Designing an antibody Fv against a DUF503 domain-containing protein

The target is a DUF503 domain-containing protein from Actinomycetota: MLAALVTVELHVPGASSLKERRGPVRSLVRRLRNDLDVSVAELGDQDLWQRATLGVAIAASSEVGARKVAQSVEKICAGDPRVEVIGFSVEIVQTES

The starting Fv, numbered sequentially along each chain: VH: EVQLQQSGAELVKPGASVKLSCTASGFSIKDDFMHWVKQRPEQGLEWIGRIYPLTGFTKYDPKFQGKATITADTSSNSAYLQLSSLTSEDTAVYYCSRSDLQPPLNYWGQGTLVTVSA VL: DIQMTQSPSSLSASLGGKVTITCKASQDVYDLVAWYQHKPGKGPRLLIHYASYLFPGIPSRFSGSGSGRDYSFSISNLEPEDIATYYCLQYSRGVTFGGGTKLEIK

Folding the sequences together gives this model.
Amino acid sequence: MLAALVTVELHVPGASSLKERRGPVRSLVRRLRNDLDVSVAELGDQDLWQRATLGVAIAASSEVGARKVAQSVEKICAGDPRVEVIGFSVEIVQTES
Amino acid sequence: EVQLQQSGAELVKPGASVKLSCTASGFSIKDDFMHWVKQRPEQGLEWIGRIYPLTGFTKYDPKFQGKATITADTSSNSAYLQLSSLTSEDTAVYYCSRSDLQPPLNYWGQGTLVTVSA
Amino acid sequence: DIQMTQSPSSLSASLGGKVTITCKASQDVYDLVAWYQHKPGKGPRLLIHYASYLFPGIPSRFSGSGSGRDYSFSISNLEPEDIATYYCLQYSRGVTFGGGTKLEIK
Repeated sequence: MLAALVTVELHVPGASSLKERRGPVRSLVRRLRNDLDVSVAELGDQDLWQRATLGVAIAASSEVGARKVAQSVEKICAGDPRVEVIGFSVEIVQTES
Repeated sequence: EVQLQQSGAELVKPGASVKLSCTASGFSIKDDFMHWVKQRPEQGLEWIGRIYPLTGFTKYDPKFQGKATITADTSSNSAYLQLSSLTSEDTAVYYCSRSDLQPPLNYWGQGTLVTVSA
Repeated sequence: DIQMTQSPSSLSASLGGKVTITCKASQDVYDLVAWYQHKPGKGPRLLIHYASYLFPGIPSRFSGSGSGRDYSFSISNLEPEDIATYYCLQYSRGVTFGGGTKLEIK
């Protein structure tokens, strides 16, 4: 089984608190789950007012398929007027089980 | 230059099936969602379902489970809606719509009228 | 499944006036709400997405607001071209349209 682990770094312009960041980020997480049926978690940088990091897990039967779904993640995030994508990475993981 | 061209009007009998097509130009459907929407005469819009051609995954409104089947053919750049066991309640205009993964349902076809009459 | 209860079902208003349409979701839709204008013989036209963001090319007299389950859409300075049926749509879990609001200008 192949998985892609996607990290998306976001800038939330104009946020002055973690609460103001939370709305757009939660909404984006919901949309990614609804549109792409992927697993999404908000990662680490909870202390940065205008920064958020999303972790996305994609199960796929091939690396090409996993990377295409990752591109769709990037497209949804990049098209959201509430946020700016400032980092994007994909790591392919294979399980031996 | 983005266009969605839908197949022509259909006149069909109760109990039959019909398959409607929606052909895209100016973009590739494999990277987008393709939606189908129903509008009965003098009624509002009803979402039927969608397909993500990249993965082949479909999602349907529960009201259309068993009634509608959505498919796509990336080689012809087309999406399809098949409606089975037609009744008079299936008489409607059917729209296809594109979601390019940024705004929802942002391009629409011209609609296809399906008339079910005995 | 998420229900979108749109009200009112019809409106009549004067040129230059303002109207407001509401949609209530059966559960939180996370600001994943869009508003459409639909005129006979055409496909719907996207006006607002993400609850309050004007789609490019749409006049600023259209506006949207809300959060959670409660969303509103307004048209100010009504013009004759605004005669249409308006729909809300949620896209947080599947897709659900509101019942529509038919706007007439007297």

Nothing here is measured: the structures and all effects on binding are a model's predictions.

The first candidate changes light-chain Tyr53 to Arg, in CDR-L2. The starting design has no reliable placement on the target, so the tyrosine has no partners we can name. The candidate scores below the start. Its placement is just as uncertain, which leaves no structural explanation.

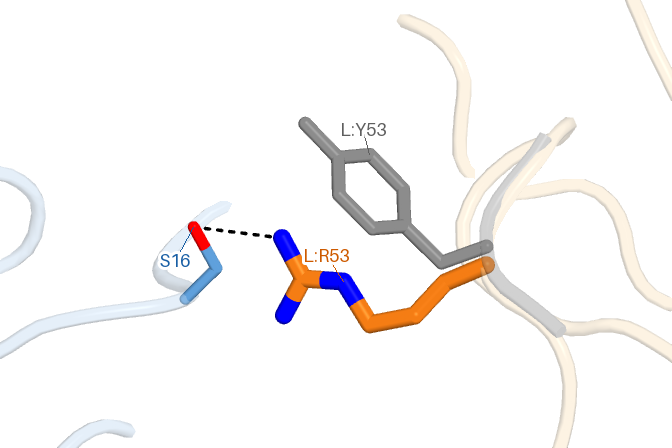
Light-chain Tyr53 to Arg with target Ser16, the old binder laid onto the new pose, showing the old side chain in gray, the new one in orange and the target residue in blue. These views use one predicted model apiece and draw its polar contacts as dashes; the text goes by what most predictions agree on, which may be fewer bonds.

Next comes light-chain Ser92 to Val, in CDR-L3, where the serine's contacts are likewise unknown. This also scores below the start. Valine trades a hydroxyl for a branched hydrocarbon, but without a trustworthy complex we cannot say why that matters.

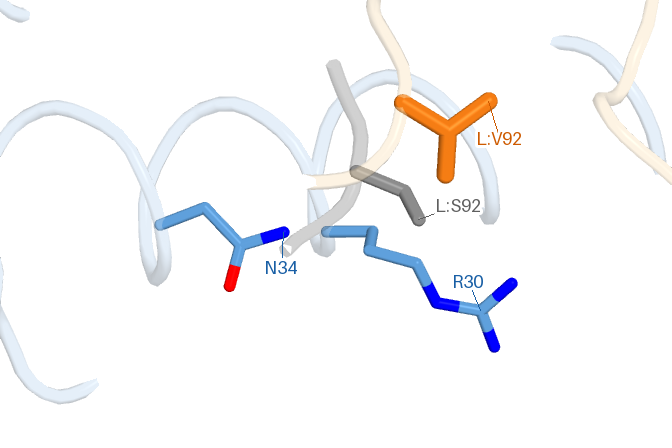
Light-chain Ser92 to Val, with target Arg30 and Asn34.

Light-chain Tyr50 to Glu replaces a CDR-L2 ring, with no dependable contacts as yet, by a negative charge. The score falls below that of the start. The model still cannot settle where the Fv sits.

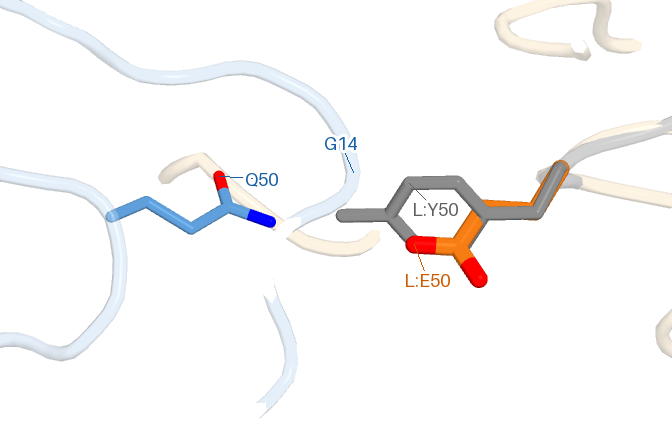
Light-chain Tyr50 to Glu with target Gly14 and Gln50, the old binder laid onto the new pose.

Light-chain Tyr53 to Leu exchanges the same unplaced tyrosine as before for an aliphatic side chain. The starting design again scores above the candidate, and no credible binding mode emerges to tell us why.

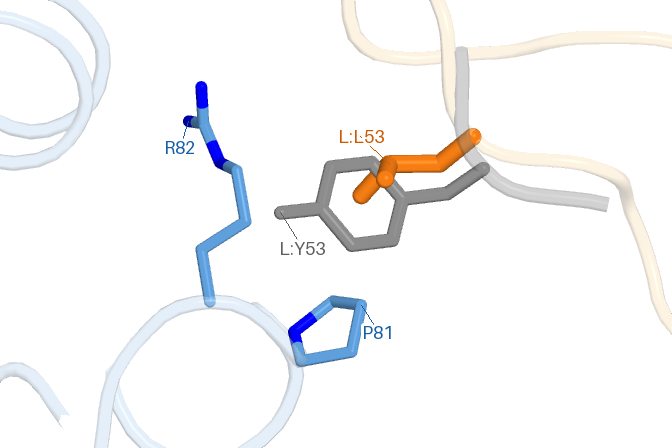
Light-chain Tyr53 to Leu, with target Pro81 and Arg82.

Light-chain Tyr50 to Phe removes only the hydroxyl from a residue whose partners remain undefined. It scores below the start. The hydroxyl may be useful, though the complex is too uncertain to show how.

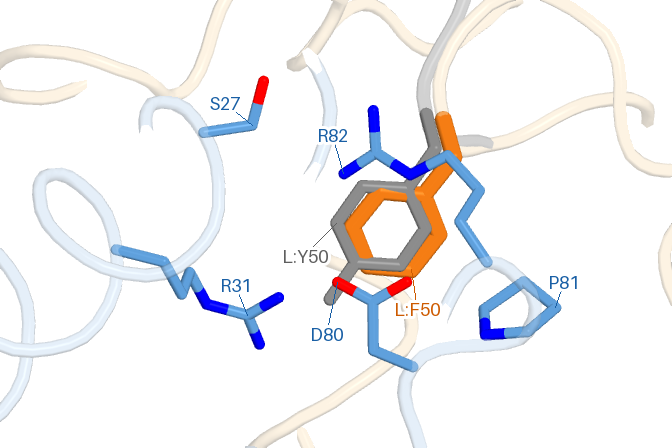
Light-chain Tyr50 to Phe, with target Ser27, Arg31, Asp80, Pro81 and Arg82.

Light-chain Gly94 to Leu adds a side chain in CDR-L3, where the glycine has no assignable contact. This candidate scores far above the start and becomes the best design so far. The Fv now has a well-defined position, with the backbone of Leu94 hydrogen-bonded to Asn34, in a target helix. Since the contact uses the main chain, the benefit may be indirect: leucine is less flexible than glycine and could hold the loop in a shape that fits.

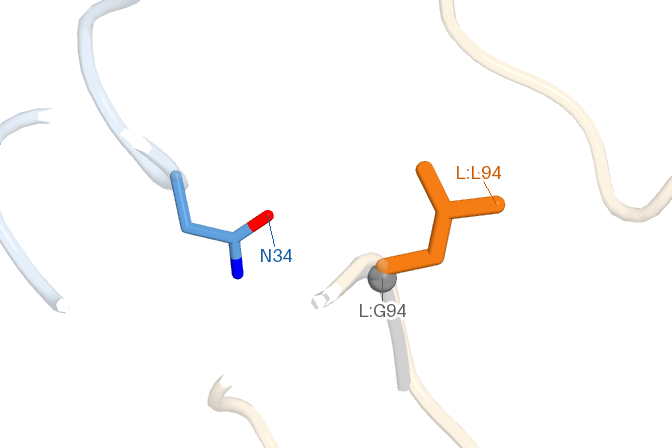
Light-chain Gly94 to Leu, with target Asn34.

With Leu94 carried forward, light-chain Tyr50 to Phe is tried again. The tyrosine now hydrogen-bonds to target Arg31 and lies against both that residue and the target loop of Asp80, Pro81 and Arg82. The result is far below the best design so far. The model loses its confidence in the placement, suggesting that the hydrogen bond helps fix the light chain on the target.

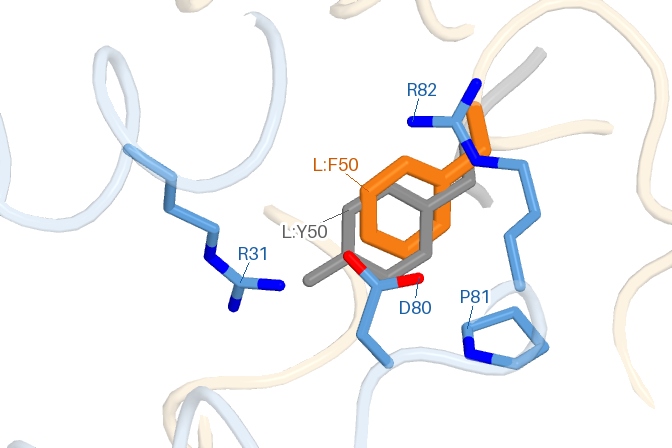
Light-chain Tyr50 to Phe, with target Arg31, Asp80, Pro81 and Arg82.

Light-chain Ser92 to Glu alters a residue that only grazes target Arg30 and Asn34. It scores far below the best design so far. The glutamate does form a salt bridge with Arg30. Heavy-chain Asp31 and Arg50 also pair with target Lys68 and Asp35 respectively, and heavy-chain Leu54 meets target Val69. However, heavy-chain Lys59 loses its bonds to target Asp37 and the Asn34 backbone, and heavy-chain Leu101 leaves target Ile76. The larger side chain probably shifts the whole Fv, at a cost the new charge pairs do not repay.

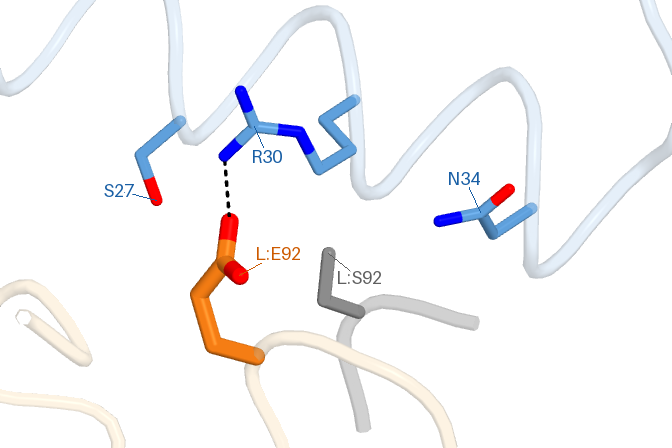
Light-chain Ser92 to Glu, with target Ser27, Arg30 and Asn34.

In CDR-H3, heavy-chain Asp100 to Leu replaces a residue whose backbone hydrogen-bonds to target Lys75. The score drops far below the best design so far. Leucine makes no lasting contact with the target. The aspartate may shape the loop so that its backbone meets the lysine, and its charge suits that neighbor better than a hydrocarbon does.

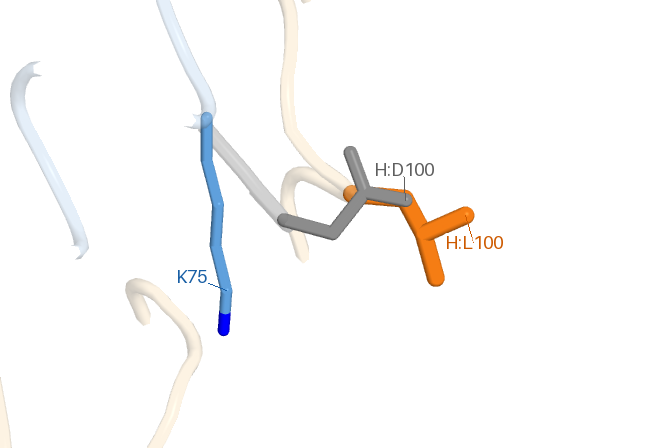
Heavy-chain Asp100 to Leu, with target Lys75.

Heavy-chain Asp32 to Ser, in CDR-H1, changes a residue that forms a salt bridge with the same target Lys75. It scores about level with the best design so far and is not kept. Serine has no persistent partner, while heavy-chain Arg50 gains a salt bridge with target Asp35. Either the original bridge contributes little or the new one makes up for it.

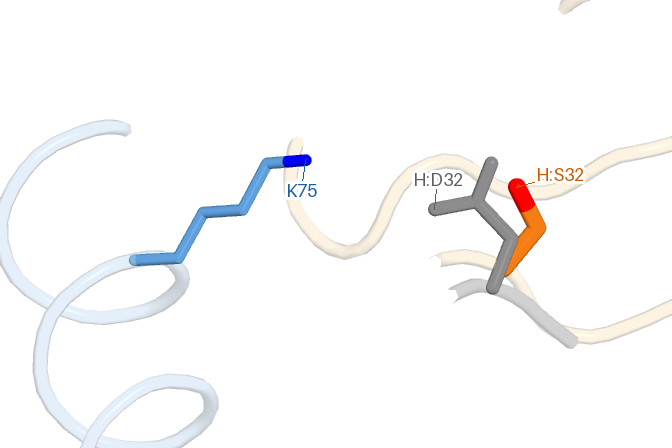
Heavy-chain Asp32 to Ser, with target Lys75.

Heavy-chain Phe57 to Leu is in CDR-H2, where the ring just brushes Asp37 in a target loop. The candidate scores above the best design so far and takes its place. Leucine rests against Asp37, and nearby heavy-chain Leu54 comes into contact with target Val69. The smaller, more adaptable side chain seems to let CDR-H2 settle closer to the surface.

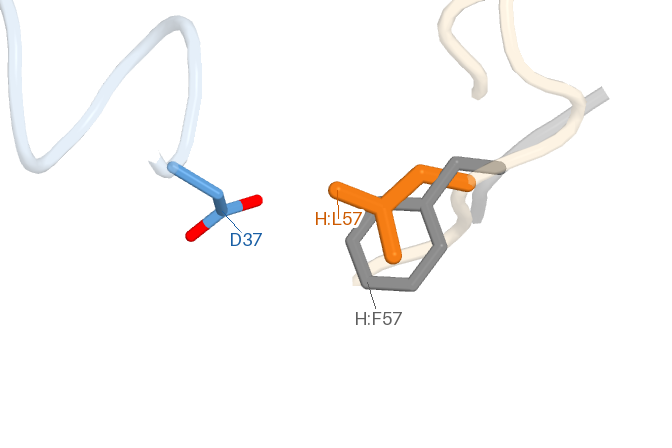
Heavy-chain Phe57 to Leu, with target Asp37.

On the design carrying light-chain Leu94 and heavy-chain Leu57, heavy-chain Asn106 to Asp charges a CDR-H3 residue that has no regular contact with the target. This one scores below the best design so far. The aspartate also stays clear of the target, although heavy-chain Asp100 gains a salt bridge with target Lys75 and the heavy-chain Leu101 backbone bonds to target Arg31. Those contacts do not account for the decline.

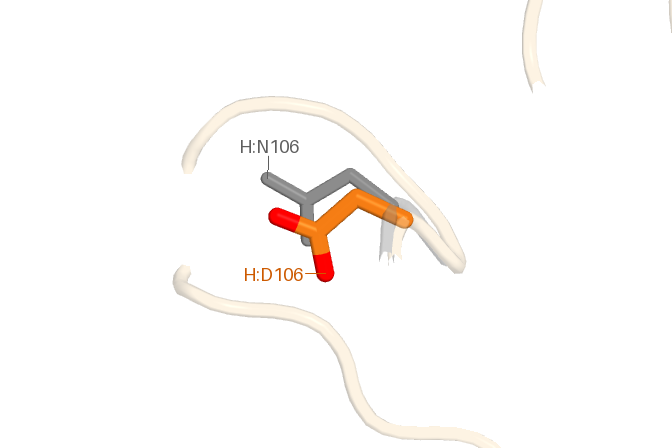
Heavy-chain Asn106 to Asp, with no target residue near enough to draw.

Light-chain Leu32 to Glu, in CDR-L1, replaces a side chain that nestles against target Arg30 and Arg31. The candidate lands far below the best design so far. The Fv no longer has a dependable position. An acid looks like a natural partner for arginines, but arginine also offers a hydrocarbon stem and a flat face, and covering those is probably what this position is for.

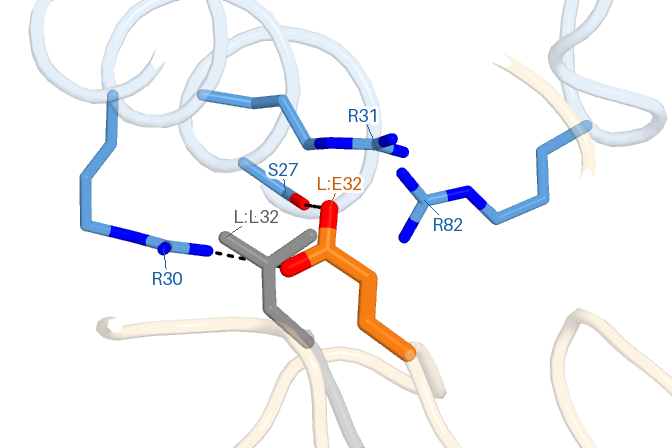
Light-chain Leu32 to Glu, with target Ser27, Arg30, Arg31 and Arg82.

Heavy-chain Asp100 to Glu keeps the charge and adds a methylene to the residue whose backbone bonds to target Lys75. It scores below the best design so far. Like leucine, glutamate fails to hold any contact with the target. Charge alone is therefore insufficient, and the short aspartate likely matters for the local shape of CDR-H3.

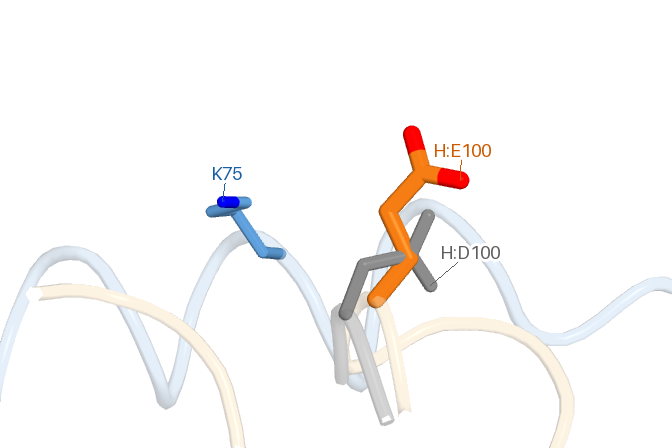
Heavy-chain Asp100 to Glu, with target Lys75.

Light-chain Tyr53 to Phe takes the hydroxyl off a ring that lies on target Pro81 and Arg82. The score is essentially unchanged, and the best design so far keeps its tyrosine. Phenylalanine covers the same residues, so the ring appears to do the work. That would fit the earlier setbacks with arginine and leucine, though those complexes were too uncertain to confirm it.

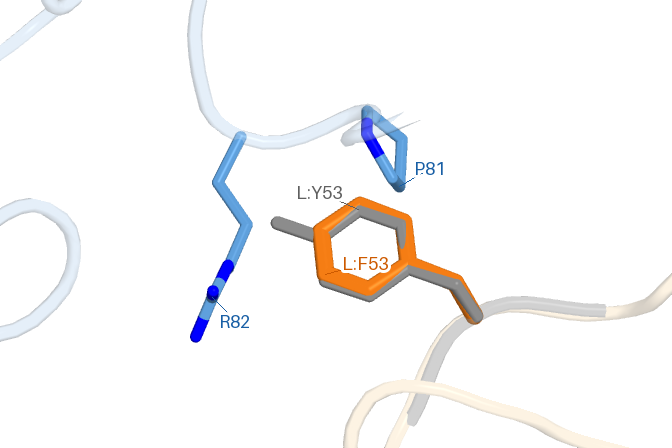
Light-chain Tyr53 to Phe, with target Pro81 and Arg82.

Light-chain Tyr91 to Arg changes a CDR-L3 residue that leans on target Arg31 and bonds through its backbone to target Asn34. It comes in below the best design so far. The backbone bond survives and the arginine forms a salt bridge with target Asp35. Heavy-chain Leu101 and Gln102 also gain hydrogen bonds, to target Arg31 and the Lys75 backbone respectively. But a positive charge now sits beside Arg31 in place of a ring, and repulsion together with lost packing plausibly outweighs the gains.

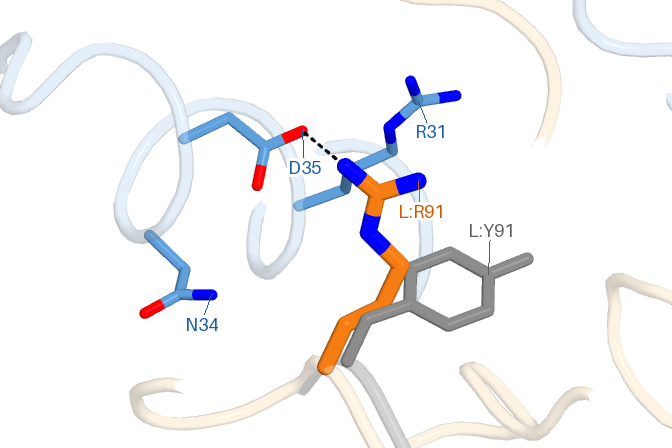
Light-chain Tyr91 to Arg, with target Arg31, Asn34 and Asp35.

Heavy-chain Pro103 to Tyr replaces a CDR-H3 proline that makes only glancing contact with target Arg31. This scores above the best design so far and is carried forward. The tyrosine itself still only skims Arg31. Its neighbors change more: the heavy-chain Leu101 backbone bonds to Arg31, and heavy-chain Gln102 bonds to the backbone of target Gly79, while heavy-chain Phe33 loses contact with target Leu36. Removing the proline may let the loop adopt a better shape. The Leu101 bond is unlikely to be the whole reason, since it also appeared in candidates that scored lower.

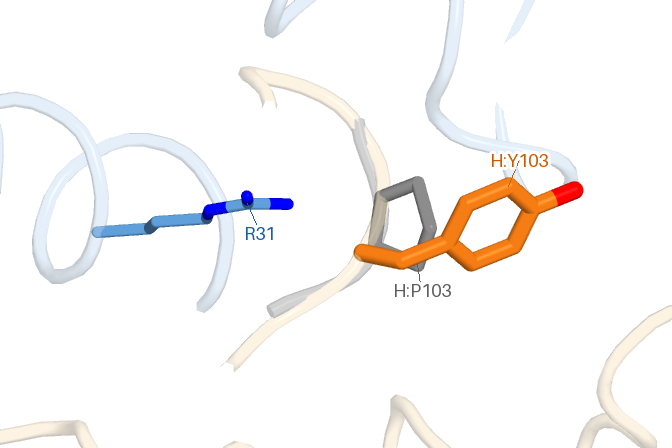
Heavy-chain Pro103 to Tyr, with target Arg31.

Light-chain Tyr50 to Phe returns on this updated design, where the tyrosine still hydrogen-bonds to target Arg31 and lies against it, Asp80, Pro81 and Arg82. It scores below the best design so far. This time the complex stays well defined, and phenylalanine keeps the packing but lacks the hydrogen bond. Light-chain Tyr91 also slips off target Arg31, and heavy-chain Leu54 off target Val69. The hydroxyl probably positions Arg31 and steadies the surrounding interface, consistent with its removal costing something in every background tried.

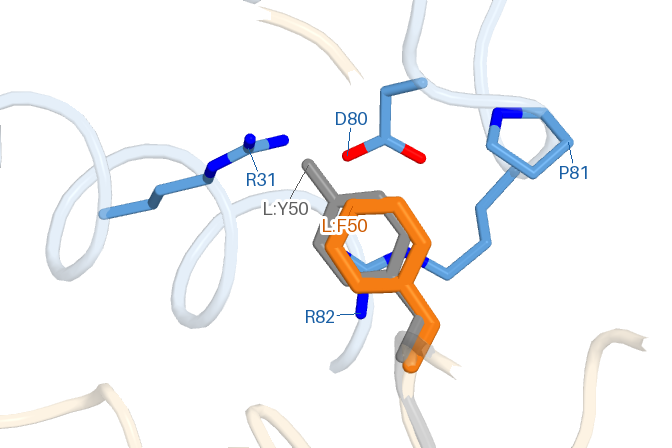
Light-chain Tyr50 to Phe, with target Arg31, Asp80, Pro81 and Arg82.

The best design overall combines light-chain Gly94 to Leu, heavy-chain Phe57 to Leu and heavy-chain Pro103 to Tyr. It scores far above the start, and its interface is predicted with confidence.

Its sequence is: VH: EVQLQQSGAELVKPGASVKLSCTASGFSIKDDFMHWVKQRPEQGLEWIGRIYPLTGLTKYDPKFQGKATITADTSSNSAYLQLSSLTSEDTAVYYCSRSDLQYPLNYWGQGTLVTVSA VL: DIQMTQSPSSLSASLGGKVTITCKASQDVYDLVAWYQHKPGKGPRLLIHYASYLFPGIPSRFSGSGSGRDYSFSISNLEPEDIATYYCLQYSRLVTFGGGTKLEIK

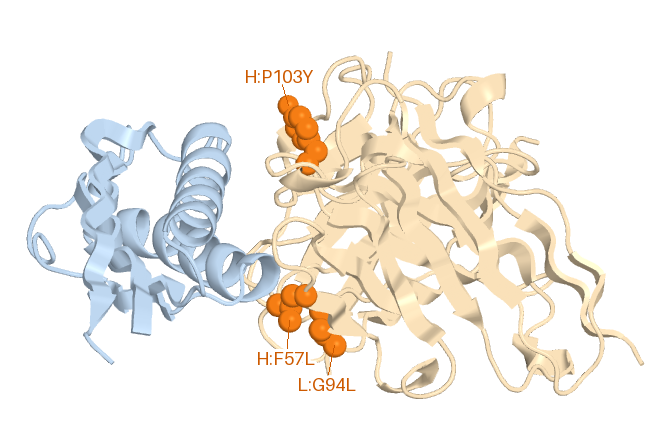
The final complex, with the target in pale blue, the binder in pale orange and the side chains that differ from the start as orange spheres.

On this target, the predictions favor covering the arginines with uncharged side chains and supplying well-placed hydrogen bonds. Target Arg31 is central. It is best served by tyrosine at light-chain 50, hydroxyl included, tyrosine at light-chain 91, and leucine at light-chain 32, which also covers target Arg30. Target Pro81 and Arg82 suit an aromatic ring at light-chain 53, either tyrosine or phenylalanine. Light-chain 92 does best as a small serine, which hydrogen-bonds to Arg30 in the final design. Light-chain Tyr30 extends the interface to target Arg26 and Ser27, though it was never varied.

Loop shape seems to matter as well. The predictions favor leucine over glycine at light-chain 94, whose backbone joins that of Tyr91 in bonding to target Asn34. In CDR-H3 they favor aspartate at 100 and tyrosine over proline at 103, with heavy-chain Leu101 lying on target Ser72, Lys75 and Ile76 and heavy-chain Gln102 reaching target Gly79. In CDR-H2, leucine at 57 fits against target Asp37, which pairs with heavy-chain Lys59, while heavy-chain Leu54 covers target Lys68 and Val69.

What the predictions disfavor is adding charge simply because an opposite charge lies nearby. Avoid glutamate at light-chain 32, 50 and 92, arginine at light-chain 91, and even the modest lengthening of heavy-chain Asp100. A new salt bridge here is not expected to strengthen binding if it costs the existing fit.